Student: The target is a JAB domain-containing protein from Sphingomonas, with this sequence: MKLAISSCVIELVQSASKQARPNEACGLLFGTTDRIGRATIAANVAPDPRRHFEIDPAALFVALRAERAGGERLAGYWHSHPSGIARPSATDLAMAAPDGRLWLIEADGELTAWRAPASPGDTFRPVDWVID

The starting design is a 94-residue minibinder: SKEIEKEEKEAEKKLKELKKWAKIKMKFVKKALKKIKKYAKEGEKGKEKVEEQSGFIIVALRAIVLHYLLILSEFLDIKEKKKEEELRKKLGLN

This is the structural model for those sequences.
Amino acid sequence: MKLAISSCVIELVQSASKQARPNEACGLLFGTTDRIGRATIAANVAPDPRRHFEIDPAALFVALRAERAGGERLAGYWHSHPSGIARPSATDLAMAAPDGRLWLIEADGELTAWRAPASPGDTFRPVDWVID
Amino acid sequence: SKEIEKEEKEAEKKLKELKKWAKIKMKFVKKALKKIKKYAKEGEKGKEKVEEQSGFIIVALRAIVLHYLLILSEFLDIKEKKKEEELRKKLGLN
């Protein structure tokens, strides 16, 4: 089964990533298990945003509280790699919470999608996707 | 209610997985601290490497704290739902 990603999401992620260079850009993804229809940009509050991303905790609290209250589903996260490698880094794997959420990674305009590990010790699984 | 009980069971499961994840994260922090000790002995040559490892440690520790706070927020919501349900029963409200 292929994930559908709205062209608006792709354009937002690509544009924000380009404008943030040399820093990693990041944000949130909203949608269903099968389709991502909306993305937001979050502040990258990491101490060294050139090498790492850390989504502003306020954005995560708001999104998760809204989801629990019946609002839009938080499908996952996105971030960019100024290094040009659109794949999870060793740091990404070390930092990923075991929540099984979607990760969208941008590098030089390329986007890849991944499912976060559901259990400690597992790794990211690639997700095939198409533009919707 | 059954819905609140299901929500609590799912949150408890998330907490168990989070504890395992935090334990693994702390092992990475310990490894990074060992690298800092090594690079600190290299003087000026090792300075950038110390800064890189320090940044990783800060992000890792913040991630652990953040995720515990996120799950705490979930448990507090559940607790409030239970209090509201209990009060309604005592007052005879639906």

How does it sit?

Tutor: Binder helix 2 runs from target R51 past M95 and F61 to R65 and R68. Helix 1 lies against target A94 to P98, where a helix becomes a loop, and reaches P120. All structures and effects here are computed predictions, unconfirmed by experiment.

Student: Round 1 combines F28H, E52S, A63L and L70P. What happens?

Tutor: Predicted affinity decreases sharply, and the binder cannot be placed reliably. Originally, F28 has no lasting contact, E52 grazes target R51 and H52, A63 grazes M95, and L70 rests on target F61 and L64. Proline could disrupt helix 2, but this round cannot single out a cause.

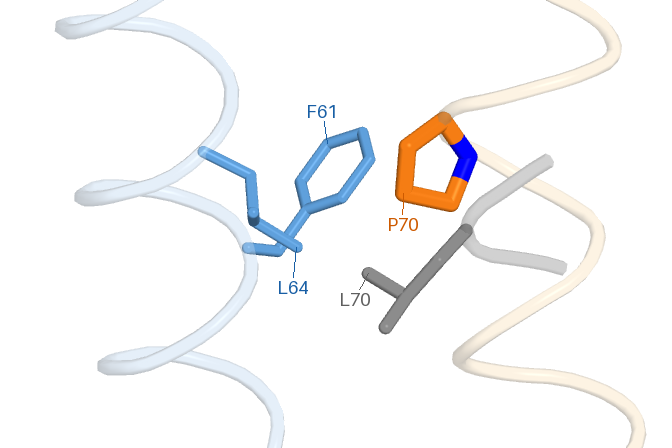
L70P beside target F61 and L64, with the old side chain gray, the new one orange and target residues blue. The close-ups each come from a single predicted structure, whose polar contacts are dashed; a bond that most other predictions lack is treated as absent in the text.

Student: What about K25Y, in helix 1?

Tutor: It is predicted to be very damaging. Lysine hydrogen-bonds to the backbone of target A94 and lies against A94 and M95. Tyrosine gives no dependable arrangement, perhaps because its ring is too bulky so near the target backbone.

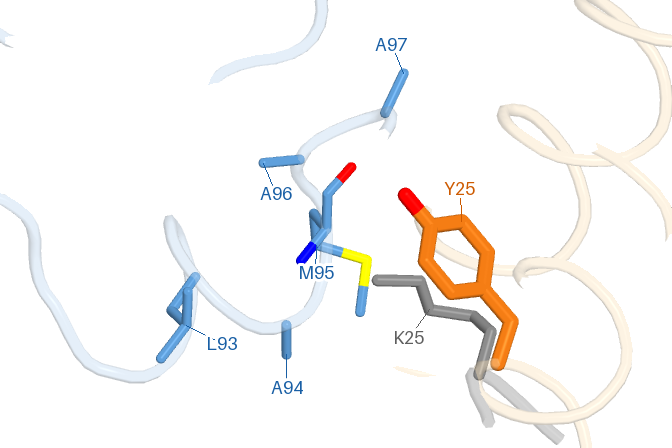
K25Y beside target L93 to A97.

Student: And W21T, a turn earlier?

Tutor: Predicted affinity increases, so this becomes the parent sequence. Tryptophan covers target A96, A97 and P98 and hydrogen-bonds to the A96 backbone. Threonine keeps only P98, but binder K25 now bonds to the A96 backbone, binder H67 bonds to the M95 backbone, and binder V59 meets target T91. A smaller residue may let its neighbours settle closer.

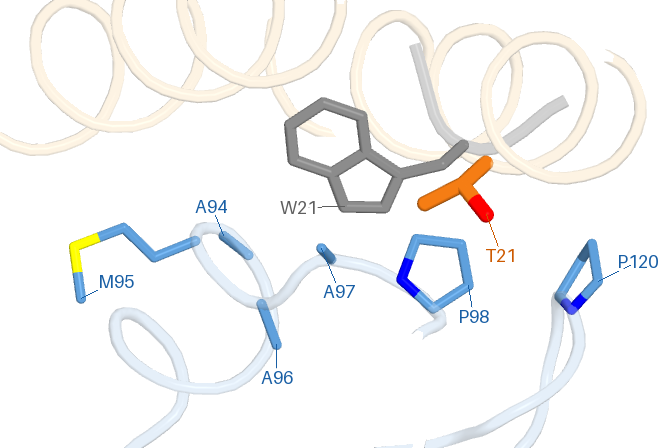
W21T beside target A94 to P98 and P120.

Student: What does F28R do in round 4?

Tutor: It is predicted to be tolerated, without benefit, so the parent sequence stays. Phenylalanine has no stable partner, and arginine only brushes target A90, L93 and A94, apparently too lightly to matter.

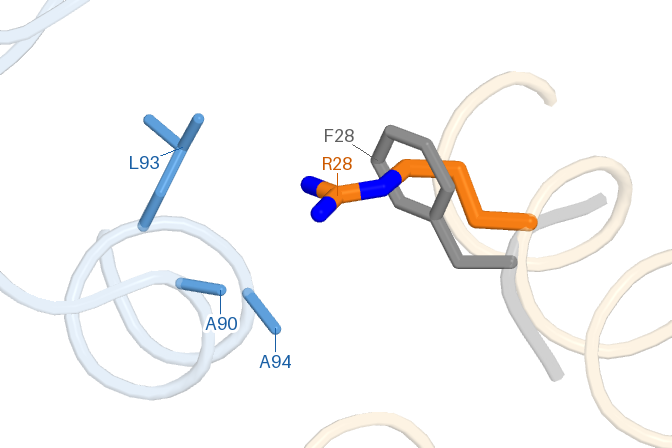
F28R near target A90, L93 and A94.

Student: How does L70V fare?

Tutor: It is expected to hurt, and leucine stays. Both residues touch target F61 and L64, and binder L66 gains contact with target L60 and F61. Still, valine is shorter and less suited to a helix, so it may fill this hydrophobic patch less well.

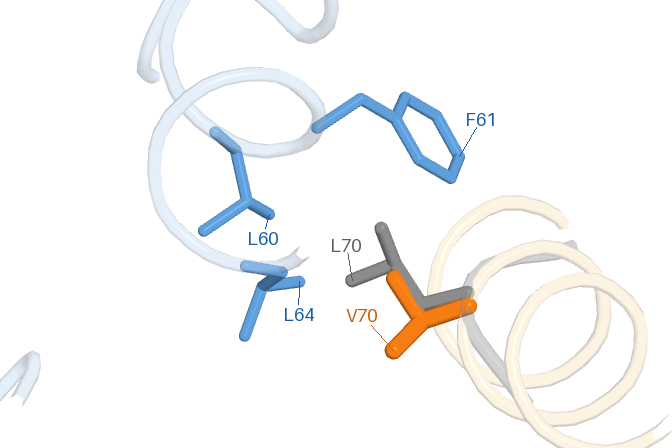
L70V beside target L60, F61 and L64.

Student: And K25L?

Tutor: Predicted affinity decreases steeply, with no trustworthy placement. In the parent sequence, lysine hydrogen-bonds to the backbone of target A94 and A96. Leucine's side chain cannot, which suggests that this position needs a well-placed hydrogen-bond donor.

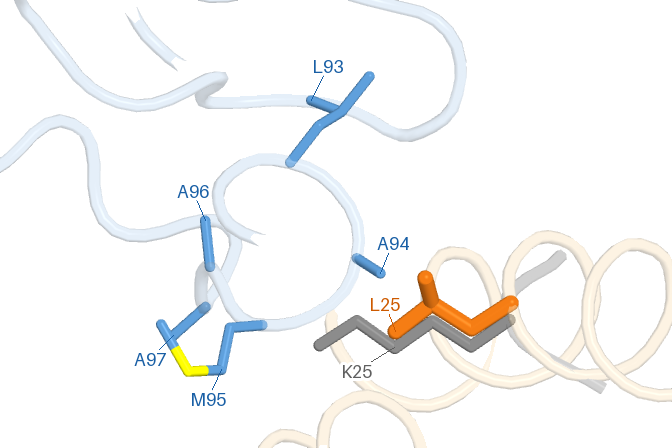
K25L, laid onto the earlier design's pose, beside target L93 to A97.

Student: Round 7 is E17D, in helix 1.

Tutor: That is predicted to be advantageous and joins the parent sequence. Glutamate only skims target P98, A118 and P120, whereas aspartate sits against P120. The charge is unchanged, so the shorter side chain probably fits this loop better.

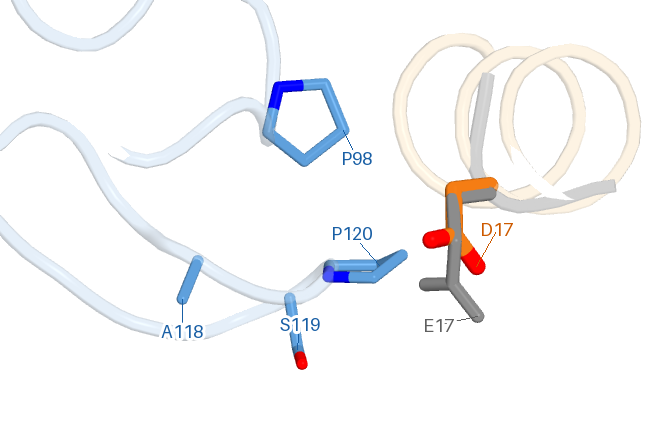
E17D near target P98, A118, S119 and P120.

Student: What about D17W at the same position?

Tutor: Predicted affinity decreases, so aspartate remains. Tryptophan also rests on target P120, and binder E52 gains contact with target R51. These contacts do not explain the loss.

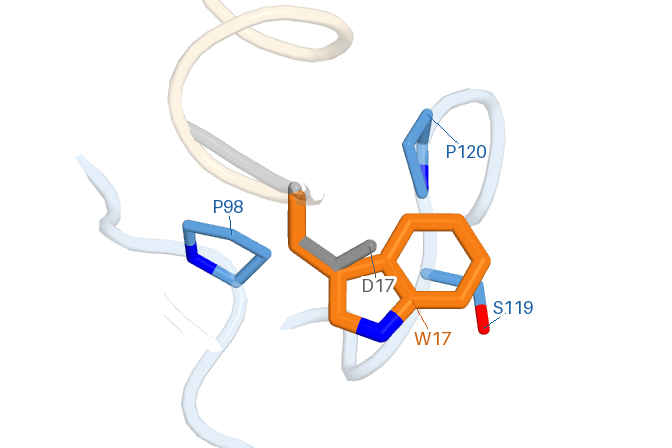
D17W near target P98, S119 and P120.

Student: What does A63L do alone?

Tutor: It is expected to hurt badly. Alanine, in helix 2, sits against target M95, and with leucine no convincing complex emerges. There is probably room for little beyond a methyl group. This may also contribute to the result of round 1.

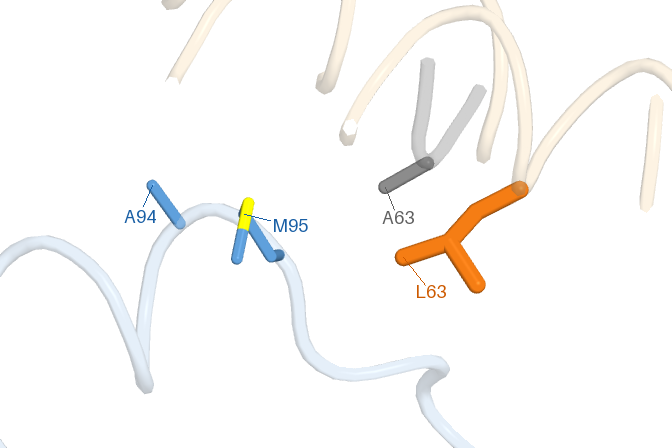
A63L beside target A94 and M95.

Student: And H67Y, a turn further along?

Tutor: Predicted affinity decreases greatly. Histidine hydrogen-bonds to the backbone of target M95 and touches A97. Tyrosine bonds to both backbones and lies across M95, A96 and A97, while binder K25 gains a bond to the target L93 backbone. The contacts leave the loss unexplained: a busier interface need not be a better one.

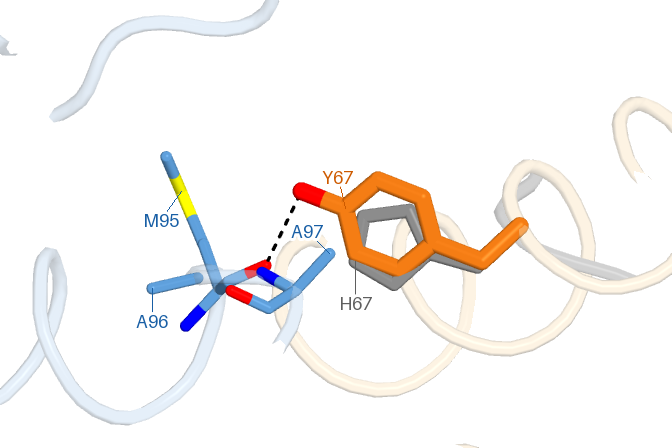
H67Y beside target M95, A96 and A97.

Student: Round 11 is D77S.

Tutor: It is predicted to be damaging and is not kept. Aspartate forms salt bridges with target R65 and R68, while neutral serine hardly reaches R68. Binder E74 also loses contact with R68, and binder V59 with target T91. The missing negative charge is the likely cause.

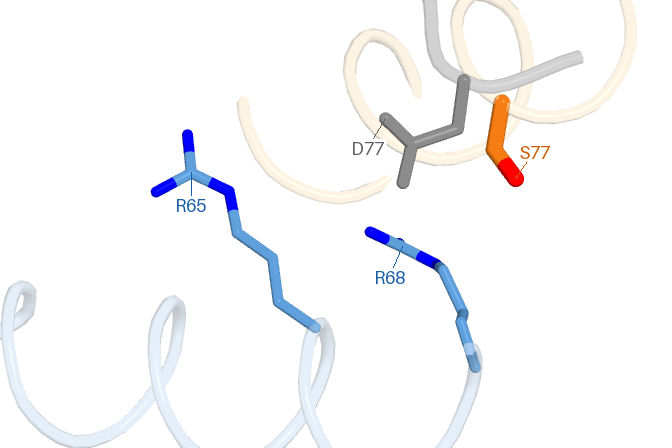
D77S near target R65 and R68.

Student: How about V59M?

Tutor: Predicted affinity is about unchanged, so valine stays. Valine touches target H52, T91 and M95, and methionine trades T91 for P47. Binder E52 gains a salt bridge with target R51, and binder K25 reaches M95. However, binder R62 loses its contact with P47, A63 its contact with M95, and H67 its bond to the M95 backbone. Gains and losses may cancel.

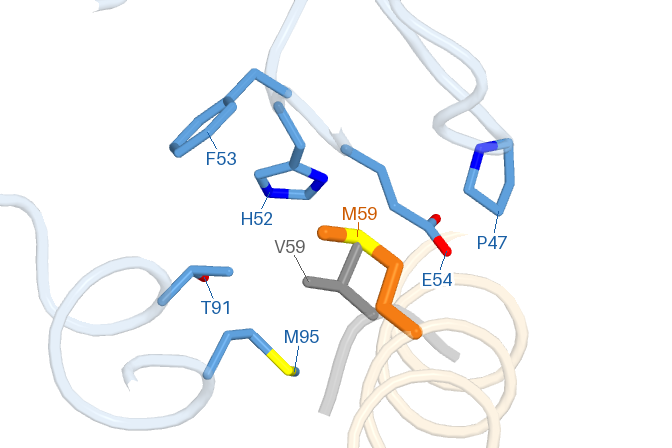
V59M among target P47, H52, F53, E54, T91 and M95.

Student: Round 13 repeats F28R, now with D17 present.

Tutor: Again it is predicted to be neutral and is not carried forward. Where phenylalanine makes no lasting contact, arginine just grazes target L93. Binder H67 also picks up target A96, without evident benefit.

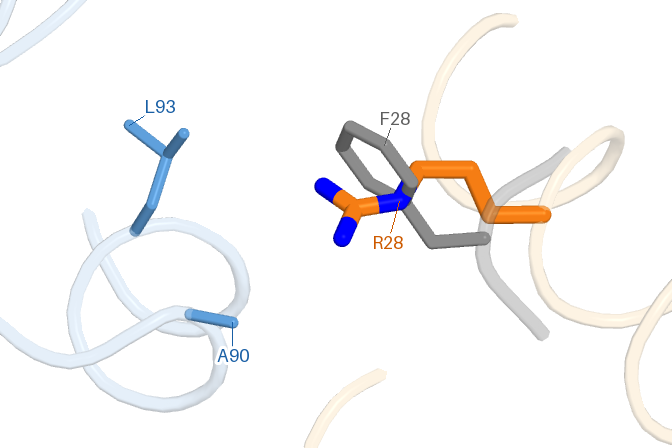
F28R near target A90 and L93.

Student: And T21Q?

Tutor: It is predicted to be tolerated, and the parent sequence keeps threonine. Glutamine retains the contact with target P98 and adds P120, so either polar side chain seems to fit here.

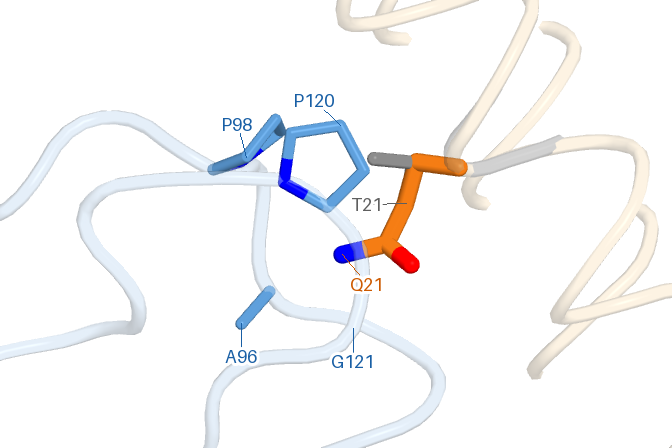
T21Q near target A96, P98, P120 and G121.

Student: What happens with D77P?

Tutor: It is expected to hurt severely, leaving the binder's position uncertain. Like serine, proline removes the charge that pairs with target R65 and R68. It probably also distorts helix 2, which would account for the larger loss.

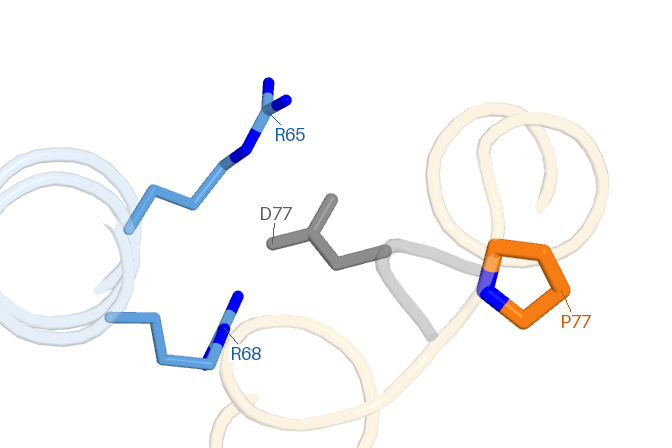
D77P, laid onto the earlier design's pose, near target R65 and R68.

Student: Round 16 is K25N.

Tutor: Predicted affinity increases, and N25 enters the parent sequence. Asparagine keeps lysine's contact and backbone hydrogen bond with target A94, though not the bond to A96. Taken with tyrosine and leucine, this suggests that a compact polar donor best suits the end of this target helix.

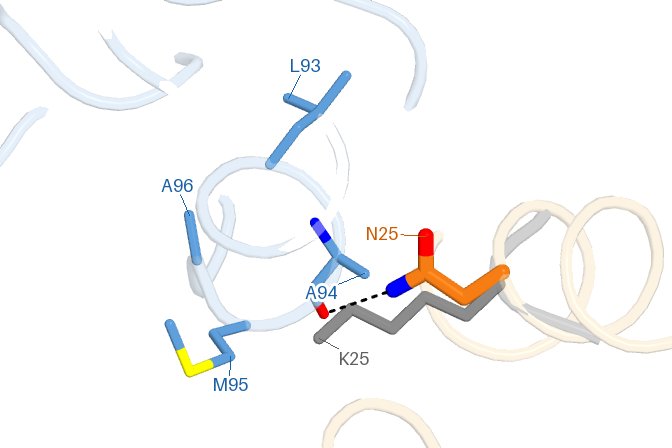
K25N beside target L93 to A96.

Student: And F28R on that parent sequence?

Tutor: This time it is expected to help, and it is kept. Unlike phenylalanine, arginine settles against target L93. Binder F56 gains target A90, while binder V59 loses target T91. Only K25N separates this from round 13, so replacing the nearby lysine may free space or relieve charge repulsion.

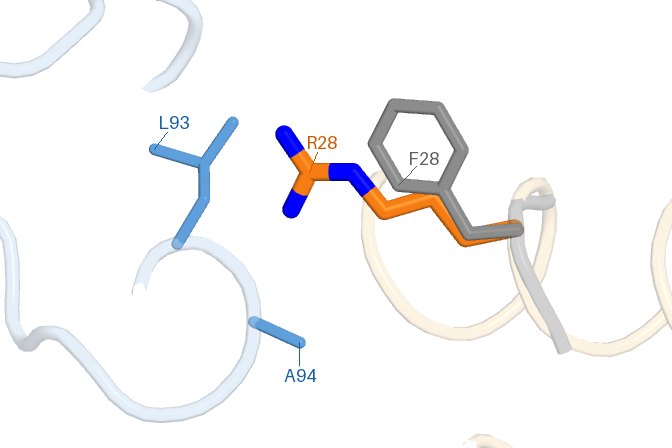
F28R beside target L93 and A94.

Student: Round 18 combines T21Q, V29I, V59M and S73D.

Tutor: Together they are predicted to be advantageous, and all are carried forward. Q21 keeps target P98 and adds a hydrogen bond to the A96 backbone. Position 29 has no stable target contact either way. M59 adds target A46 and T91 to valine's H52 and M95. D73 still touches target F61 and replaces serine's hydrogen bond to R68 with salt bridges to R65 and R68. Binder D77 loses its bridge to R65, and binder E51 gains one to target R51. No single mutation can take the credit, and T21Q and V59M are each neutral on an earlier parent sequence.

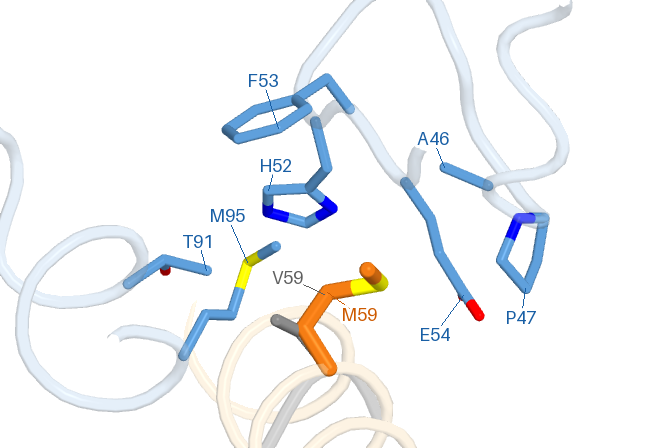
V59M among target A46, P47, H52, F53, E54, T91 and M95.

Student: What about L18A?

Tutor: Predicted affinity holds roughly steady, so leucine stays. It only brushes target P98, and alanine has no lasting contact. Binder Q21 loses P98 while binder R28 gains target A94. Position 18 appears peripheral.

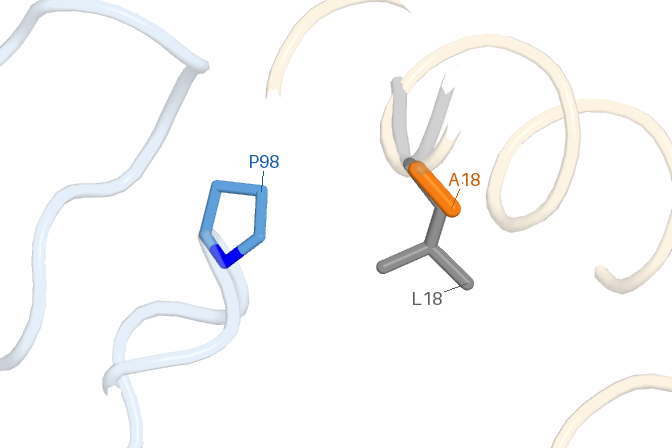
L18A near target P98.

Student: Which design ranks highest overall?

Tutor: The one from round 18, with predicted affinity far above the start. It carries E17D, W21Q, K25N, F28R, V29I, V59M and S73D: SKEIEKEEKEAEKKLKDLKKQAKINMKRIKKALKKIKKYAKEGEKGKEKVEEQSGFIIMALRAIVLHYLLILDEFLDIKEKKKEEELRKKLGLN

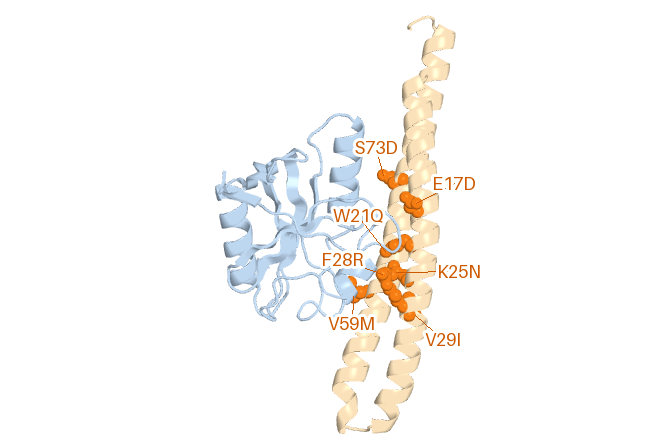
The final complex, with the target pale blue, the binder pale orange and side chains that differ from the start as orange spheres.

Student: So what does this target want from a binder?

Tutor: On helix 1, the predictions favor modestly sized polar residues: D17 against target P120, threonine or glutamine at 21 against P98, and N25 bonding to the A94 backbone. With N25 present, they also favor R28 against target L93.

On helix 2, they favor small A63 and hydrogen-bonding H67 at target M95, valine or methionine at 59, and L70 on the hydrophobic patch of target L60, F61 and L64. Acidic residues suit target R65 and R68: D77 is supported directly, D73 only within a combination. Binder F56 on target A90, T91 and A94, binder R62 paired with target E54, and binder E48 and E51 paired with target R51 also carry the modelled interface, though no round varies them.

The predictions disfavor tryptophan at binder positions 17 and 21, tyrosine or leucine at 25, leucine at 63, tyrosine at 67, valine at 70, losing the charge at 77, and proline in helix 2.